Side chains at an antibody interface with a VbhA domain protein

The target is an antitoxin VbhA domain-containing protein from Actinomycetes. The site is mostly helical, with a hydrophobic patch beside a short loop and a stretch of charged residues.

Target sequence: MAETLDLDKRWPELFAQLDQAQHRAVMQALAASWHEGVQHTREDVENLTDYVRGAIDKDEYRRRAHAAARRGTA

Starting antibody Fv: VH: EVQLVQSGAEVKKPGESLKISCKGSGYTFTSHNIGWVRQMPGKGLEWMGYINPGRSLTRYSEKFKVQVTISADKSISTAYLQWSSLKASDTAMYYCARTAIFNPFLSGYDVWGQGTLVTVSS VL: DIVMTQTPLSLSVTPGQPASISCRSSQSVKFQILPESLHWYLQKPGQSPQLLIYEASKRFSGVPDRFSGSGSGTDFTLKISRVEAEDVGVYYCMQDLQTPYTFGQGTKVEIK

Computed backbone of the complex, before any changes:
């Protein structure tokens, strides 16, 4: 587990379309699951940033998250 | 003031078509999904489906998927619920309601239309 | 489909007394970073439904503080600390975690 969460520096292009409040919301959401031991892929972060910026709705976010989890656990 | 204003009551015969409307005002129309909820006389609330007006993306309850069409015209901030052939069992009150696509401070159907009563009888 | 089950279906309350309504979902309405996707609505006689509580426990703007919500996962409760005449109507819980969105059967609250 990384000592600090720096996913916005790892994939800055995913955060480029976010305003400051959206950026903070994504990092807070990622931090919550990171503290529970979740390791986020680029796909996970992209899915979340797309949701927070309104590019996809909650139902599409959930569908993509399930699809990604199935691929990762296979 | 955020409002959803629905078209007026309808009295129709079986087999007729119908398109009812829900006009949003006081907010950016494409920032919210518009859902449709049916309430049959004396019964509870039933979710029918919603539209994301900005993407023209719809999702339906399977019960209603072949019975109705949900659409929107974002240029006039209006969502629609449409039947190609009404049945007597379509007699009900129909509500539209909005929910934000994303809002960290609020969710759920926070604004509802006044309802459109549809009566289908011979 | 997530089934929402409310109890009781009818409640007759003396004014000024508390009321409590239970809502149980057939599966969790919490997913990852999404807040509890459980909301409470009141439909007063002759009116459209109105949002009371969202995300299980958050009061919507303008809702009196005598209304409170609690619970997580699958078990949720709406409480009215002191029922007033204006609280009469049908209360619905609703999940919007996944489509189809579903409502509970409703709980009719009356003054006796």
């Amino acid at each position: 587990m990384a000592e600090t969460l720096d996913l916005d520096k790892r994939w800055p292009e995913l955060f480029a379309q976010l305003d400051q409040a959206q950026h903070r919301a994504v990092m807070q959401a990622l931090a919550a699951s990171w503290h529970e031991g979740v390791q986020h892929t680029r796909e996970d972060v992209e899915n979340l940033t797309d949701y927070v910026r309104g590019a996809i709705d909650k139902d599409e976010y959930r569908r993509r998250a399930h699809a990604a989890a199935r691929r990762g656990t296979a | 003031e955020v409002q959803l204003v629905q078209s007026g009551a309808e009295v129709k015969k079986p087999g007729e078509s119908l398109k009812i409307s829900c006009k949003g005002s006081g907010y950016t129309f494409t920032s919210h999904n518009i859902g449709w909820v049916r309430q049959m006389p004396g019964k509870g609330l039933e979710w029918m489906g919603y539209i994301n007006p900005g993407r023209s993306l719809t999702r339906y309850s399977e019960k209603f998927k072949v019975q109705v069409t949900i659409s929107a015209d974002k240029s006039i901030s209006t969502a629609y619920l449409q039947w190609s052939s009404l049945k007597a069992s379509d007699t009900a009150m129909y509500y539209c309601a909005r929910t934000a696509i994303f809002n960290p401070f609020l969710s759920g159907y926070d604004v509802w239309g006044q309802g459109t009563l549809v009566t289908v009888s011979s | 489909d997530i089934v929402m089950t409310q109890t009781p279906l009818s409640l007759s309350v003396t004014p000024g007394q508390p009321a409590s309504i239970s809502c149980r979902s057939s599966q969790s309405v919490k997913f990852q970073i999404l807040p509890e996707s459980l909301h409470w609505y009141l439909q007063k006689p002759g009116q459209s439904p109105q949002l009371l509580i969202y995300e299980a426990s958050k009061r919507f703007s303008g809702v009196p503080d005598r209304f409170s919500g609690s619970g997580s996962g699958t078990d949720f409760t709406l409480k009215i600390s002191r029922v007033e005449a204006e609280d009469v109507g049908v209360y619905y819980c609703m999940q919007d975690l996944q489509t189809p969105y579903t409502f509970g059967q409703g709980t009719k609250v009356e003054i006796k």

Heavy-chain residues carry the prefix H:, light-chain residues L:, and target residues no prefix. Numbering is sequential along each chain. All structures, and all judgments of whether a change strengthens, weakens or maintains binding, come from computation rather than measurement.

In the starting model, CDR-L1 lays hydrophobic side chains against target residues including A29, L48, Y51 and Y61. CDR-H2 and CDR-L3 make polar contacts along the stretch from D57 to R62, and CDR-H3 reaches Y51, V52 and D57. Each mutant is made from and compared with the reference, the best design so far, which is initially the starting Fv.

The mutant L:S37T, in CDR-L1, is predicted to bind about as tightly as the reference. Serine and threonine both only graze K58. Nearby, K58 loses its salt bridge to L:D96 and gains a hydrogen bond to L:Y101, an exchange that may roughly balance. The reference keeps its serine.

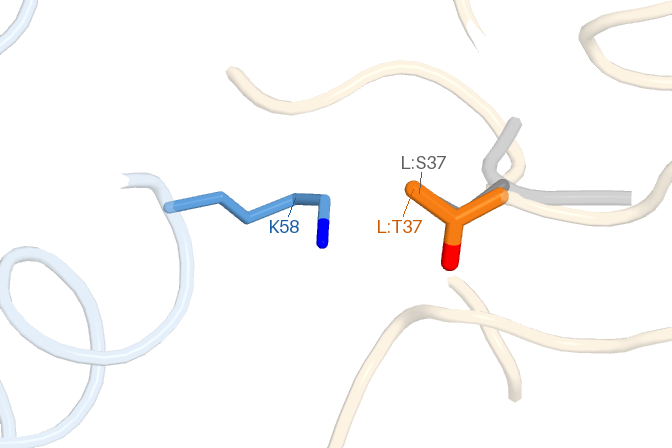
L:S37T beside K58, with the old side chain in gray, the new one in orange and the target residue in blue. Dashes in these pictures mark polar contacts in a single prediction; only those that persist from model to model count as bonds in the text.

In CDR-L3, L:T99S also comes out level in the prediction. Threonine lightly brushes D59 and R62, whereas serine hydrogen-bonds to D59 through both backbone and side chain. Such bonds replace bonds to water, which may be why they bring no clear benefit. The substitution is not kept.

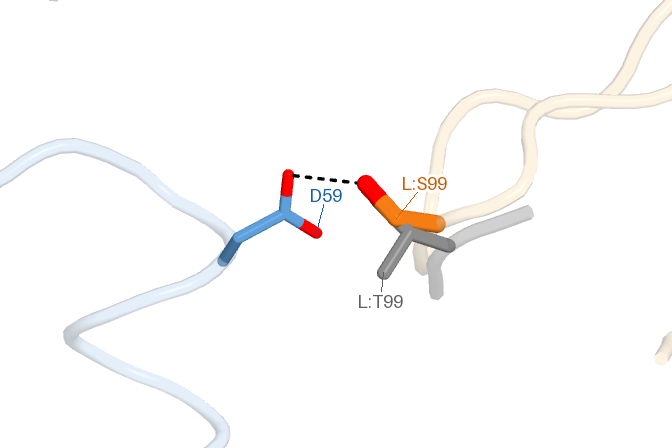
L:T99S with target residue D59.

L:L34F, in CDR-L1, is expected to be a weaker binder. The leucine nestles among Y51, K58 and Y61. The mutant cannot be placed reliably on the target, so its contacts are unknown, but a rigid aromatic ring may be too bulky for the space that leucine fills.

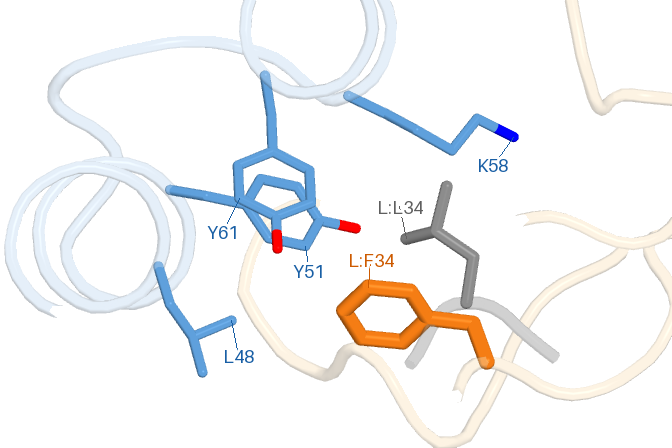
L:L34F among target residues L48, Y51, K58 and Y61.

The CDR-L3 substitution L:D96L underperforms in silico. Aspartate holds K58 through a salt bridge and a backbone hydrogen bond, and the leucine mutant yields no trustworthy pose. Since L:S37T loses that salt bridge without penalty, the trouble may lie in placing a nonpolar group beside the lysine with no polar partner to compensate.

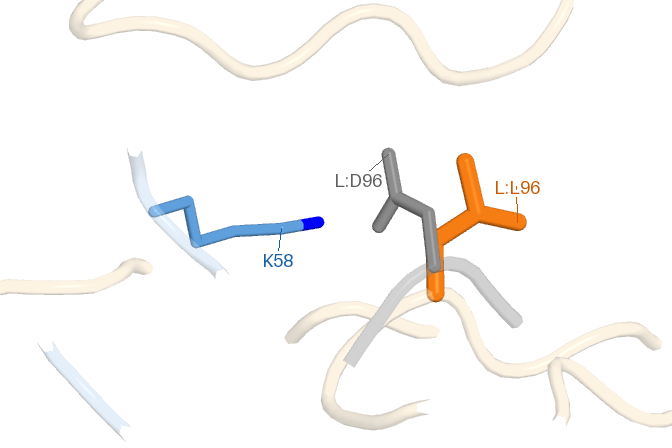
L:D96L with target residue K58.

With H:I101T, in CDR-H3, predicted binding is essentially unchanged. Isoleucine rests against D57, while the placement of the threonine mutant is uncertain. The tie suggests that a hydrophobic side chain contributes little against this charged residue, and the reference stays as it is.

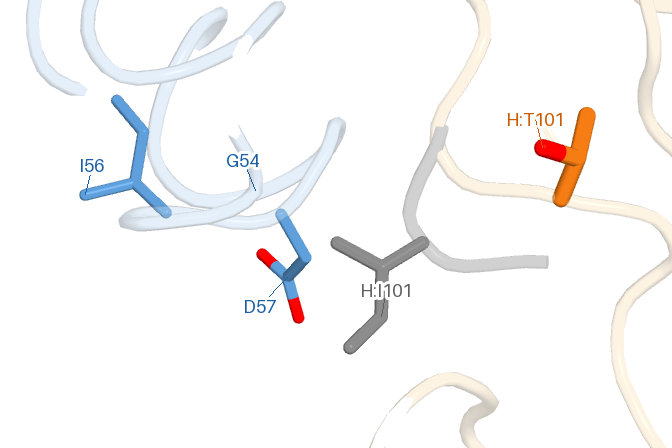
H:I101T, laid onto the earlier design's pose, with target residues G54, I56 and D57.

L:F31V, in CDR-L1, performs about as well as the reference in silico. The phenylalanine lies across R62, A65 and H66, a surface that valine would struggle to cover. With no dependable structure for the mutant, the contacts do not explain this tolerance. Phenylalanine remains.

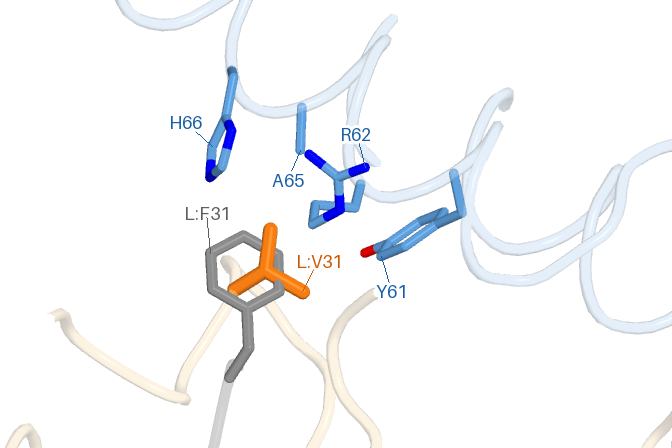
L:F31V with target residues Y61, R62, A65 and H66.

H:P104G, in CDR-H3, is predicted to bind more tightly. Proline has no consistent contact with the target, and glycine only skims V52. The notable change is in their neighbors: H:F105 takes over from H:F102 against Y51 and V52. Proline restricts the backbone while glycine frees it, so the loop can probably settle into a better arrangement. This mutant becomes the reference.

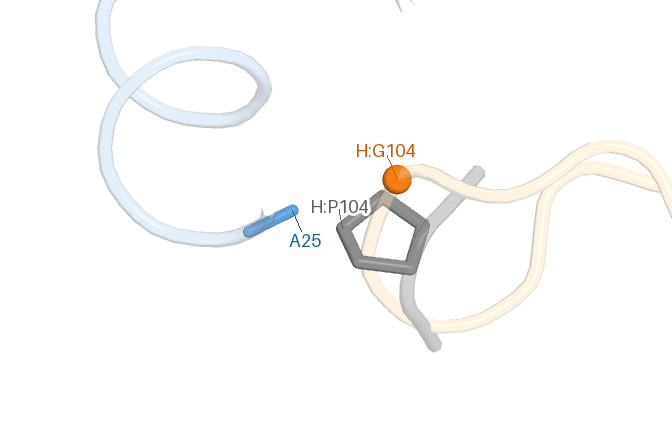
H:P104G near target residue A25, with the old binder laid onto the new pose.

In CDR-H2, H:N52Y comes out far ahead in the prediction. Asparagine hardly reaches G54, whereas tyrosine lies against it. Glycine has no side chain, so its exposed backbone offers a good resting place for a flat ring. H:L57 also gains contact with D57, and H:F105 with A25, suggesting a closer fit across the heavy chain, although H:R55 now approaches the similarly charged R53. The new reference carries both H:N52Y and H:P104G.

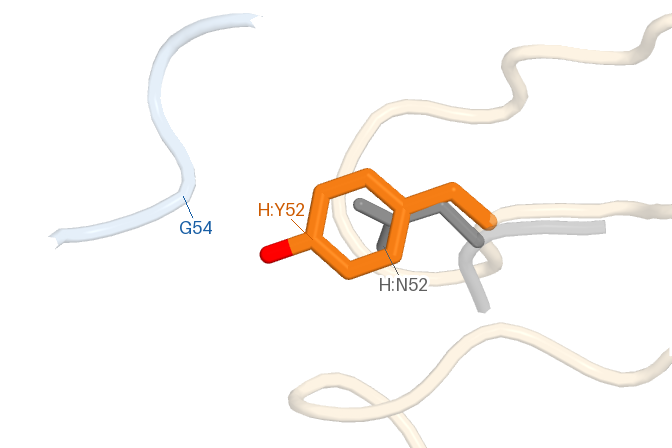
H:N52Y with target residue G54.

Back in CDR-H3, H:G104N is predicted to bind more weakly. Where glycine only skims V52, asparagine presses against Q22 and A25, and H:F105 loses its own contact with A25. The added side chain seems to displace a more useful interaction, so glycine stays.

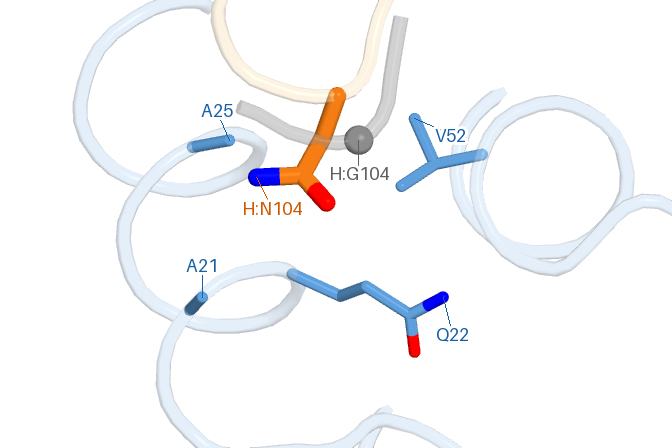
H:G104N among target residues A21, Q22, A25 and V52.

The mutant L:F31Y comes out behind in the prediction. In the current reference, phenylalanine covers Y61, R62, A65 and H66. Tyrosine keeps most of that surface but loses H66. Farther away, H:R55 moves clear of R53 and gives up a hydrogen bond to the G54 backbone. Accommodating the added hydroxyl may shift the Fv on the target.

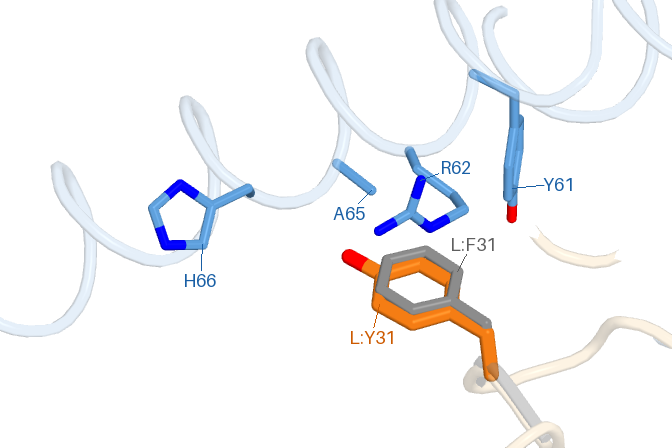
L:F31Y beside target residues Y61, R62, A65 and H66.

L:I33G, also in CDR-L1, underperforms in silico. Isoleucine fits against A29, L30, S33 and L48, while glycine makes only glancing contacts in that area. Removing the side chain probably leaves this largely hydrophobic patch unfilled, and a new backbone hydrogen bond from L:Q32 to Y61 does not appear to make up for it.

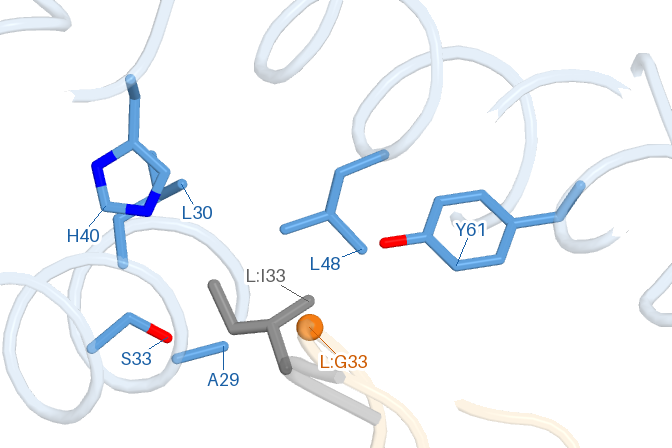
L:I33G among target residues A29, L30, S33, H40, L48 and Y61.

H:R55V, in CDR-H2, is expected to bind about as well as the reference. Arginine hydrogen-bonds to the backbone of G54 and A55 but sits close to the positive R53. Valine loses both the bonds and the repulsion while staying against A55. These effects plausibly cancel, and arginine is retained.

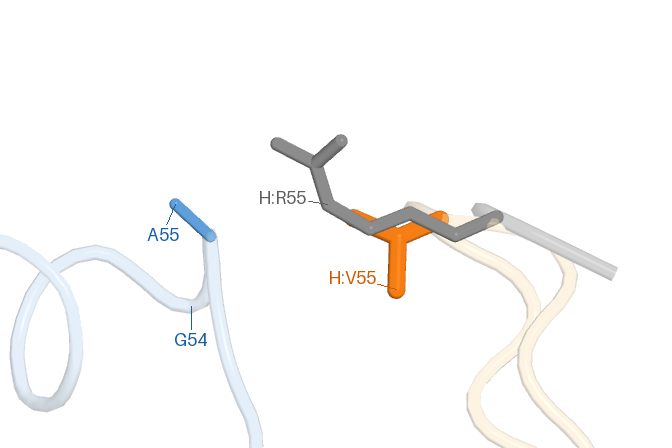
H:R55V with target residues G54 and A55.

For H:G104H, the prediction is much weaker binding. Histidine leans on A21 and A25, and H:F105 loses A25, as it does with asparagine. This time the disturbance extends to the light chain, where L:I33 parts from A29 and L30, although L:Q32 gains a hydrogen bond to Y61. Bulk at H:104 appears to wedge the Fv away from the hydrophobic patch.

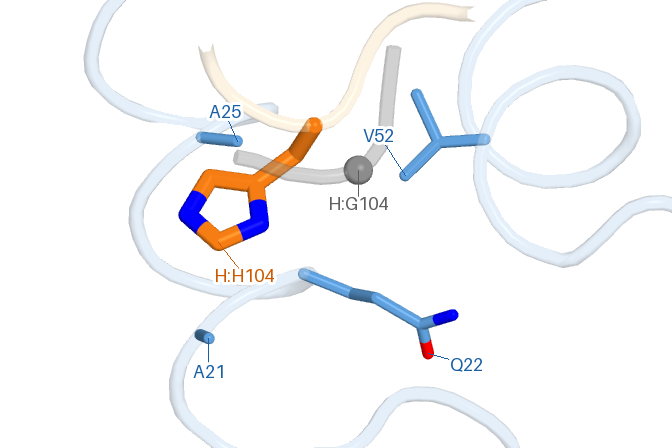
H:G104H among target residues A21, Q22, A25 and V52.

Farther along CDR-H3, H:L106P outperforms the reference in silico. Leucine and proline both sit against Y51, so the contacts alone do not explain the gain. One possibility is that proline steadies the backbone next to H:F105, offering useful rigidity here even though glycine is preferred at H:104. The substitution joins H:N52Y and H:P104G in the reference.

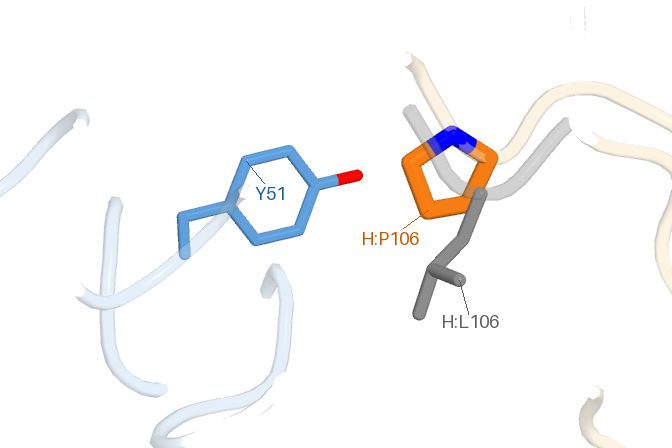
H:L106P with target residue Y51.

L:F31I is expected to be a far weaker binder. Isoleucine keeps R62 but loses Y61, A65 and H66, and nearby L:I33 loses L30. In addition, H:R59 comes close to the like charge of R63. A branched aliphatic side chain seems unable to replace the broad ring in this pose. Valine is tolerated in the starting Fv, though with an uncertain structure, so the need for phenylalanine may depend on the rest of the interface.

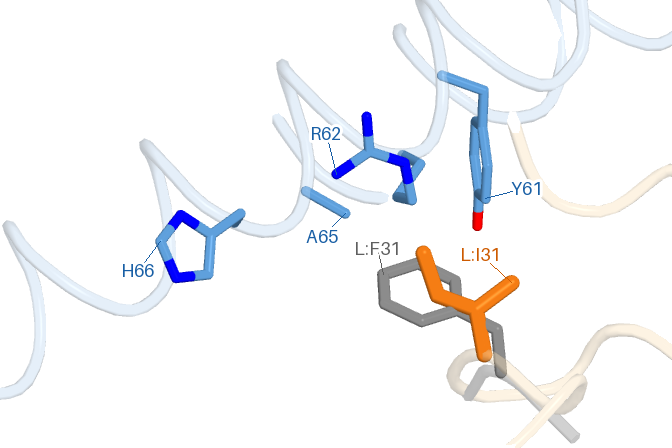
L:F31I beside target residues Y61, R62, A65 and H66.

In CDR-H3, H:F105L is predicted to bind more weakly. Phenylalanine occupies a hydrophobic hollow formed by A25, A29, L48, Y51 and V52, whereas leucine just brushes A25 and V52. Both side chains are nonpolar, which points to the reach and shape of the ring as the useful features.

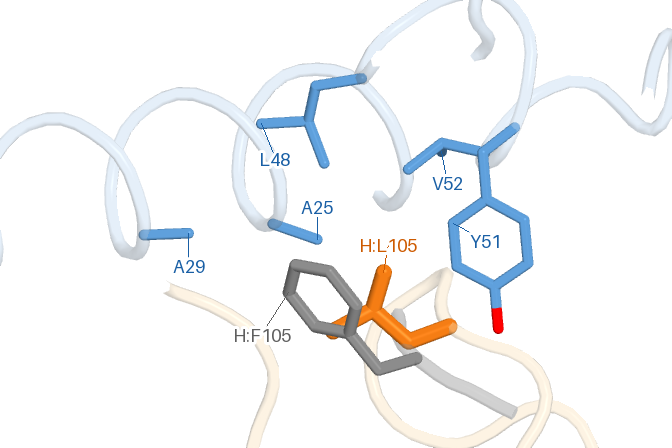
H:F105L among target residues A25, A29, L48, Y51 and V52.

The mutant L:I33F ties with the reference in the prediction. Phenylalanine stays against S33 but exchanges A29, L30 and L48 for V38, H40 and D44, while L:Q32 gains a hydrogen bond to Y61. Taken with the glycine result, this suggests that the position needs hydrophobic bulk but can use it in more than one way. Isoleucine stays.

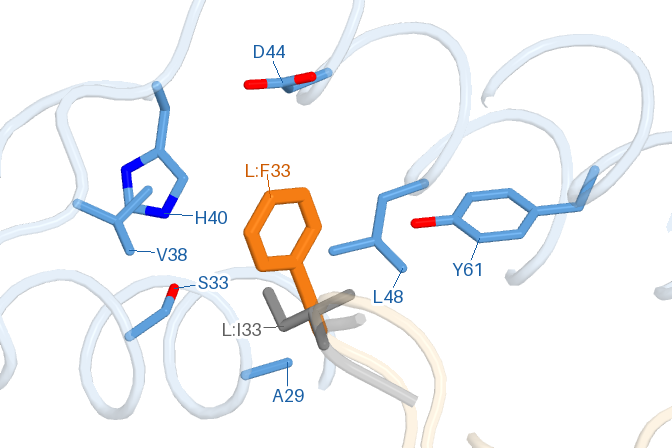
L:I33F among target residues A29, S33, V38, H40, D44 and L48.

L:Q98W, in CDR-L3, falls far behind in the prediction. Glutamine both lies against R62 and hydrogen-bonds to it. Tryptophan keeps the packing but has no side-chain oxygen to accept a bond from arginine, and neighboring L:T99 loses its backbone hydrogen bond to D59. The large ring probably disrupts this small polar network.

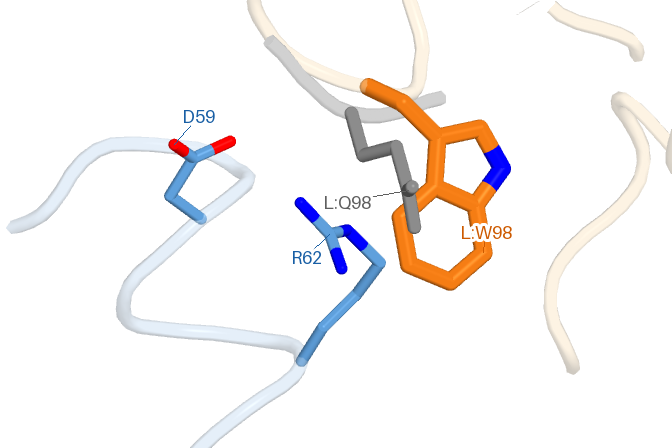
L:Q98W with target residues D59 and R62.

The best design of the series combines H:N52Y, H:P104G and H:L106P. It is predicted to bind far more tightly than the starting Fv, and its interface is modelled with confidence.

Final sequence: VH: EVQLVQSGAEVKKPGESLKISCKGSGYTFTSHNIGWVRQMPGKGLEWMGYIYPGRSLTRYSEKFKVQVTISADKSISTAYLQWSSLKASDTAMYYCARTAIFNGFPSGYDVWGQGTLVTVSS VL: DIVMTQTPLSLSVTPGQPASISCRSSQSVKFQILPESLHWYLQKPGQSPQLLIYEASKRFSGVPDRFSGSGSGTDFTLKISRVEAEDVGVYYCMQDLQTPYTFGQGTKVEIK

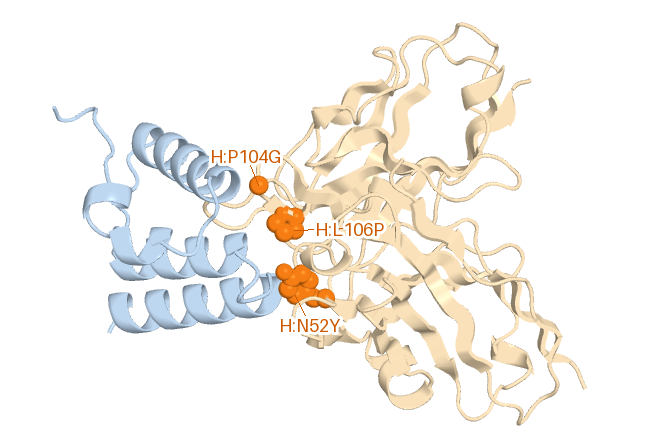
The whole final complex, with the target in pale blue, the binder in pale orange and the side chains that differ from the start as orange spheres.

Against this target, the predictions favor a well-filled hydrophobic patch: phenylalanine at H:105, a substantial nonpolar side chain at L:33 and leucine at L:34. They favor glycine at H:104 and proline at H:106 on either side of that phenylalanine. Flat rings suit the neighboring surfaces, with tyrosine at H:52 over G54 and, in the later designs, phenylalanine at L:31 across Y61, R62, A65 and H66. Along the charged stretch, they favor aspartate at L:96 facing K58 and glutamine at L:98 facing R62, while the modelled bonds from H:Y50 and H:R59 to D57 are untested by substitution.

The changes to avoid, by these predictions, are bulk or proline at H:104, a smaller side chain at H:105 or L:33, tyrosine or isoleucine at L:31, a large ring at L:34 or L:98, and a nonpolar residue at L:96. Positions L:37, L:99, H:55 and H:101 appear more forgiving, at least for the substitutions tried.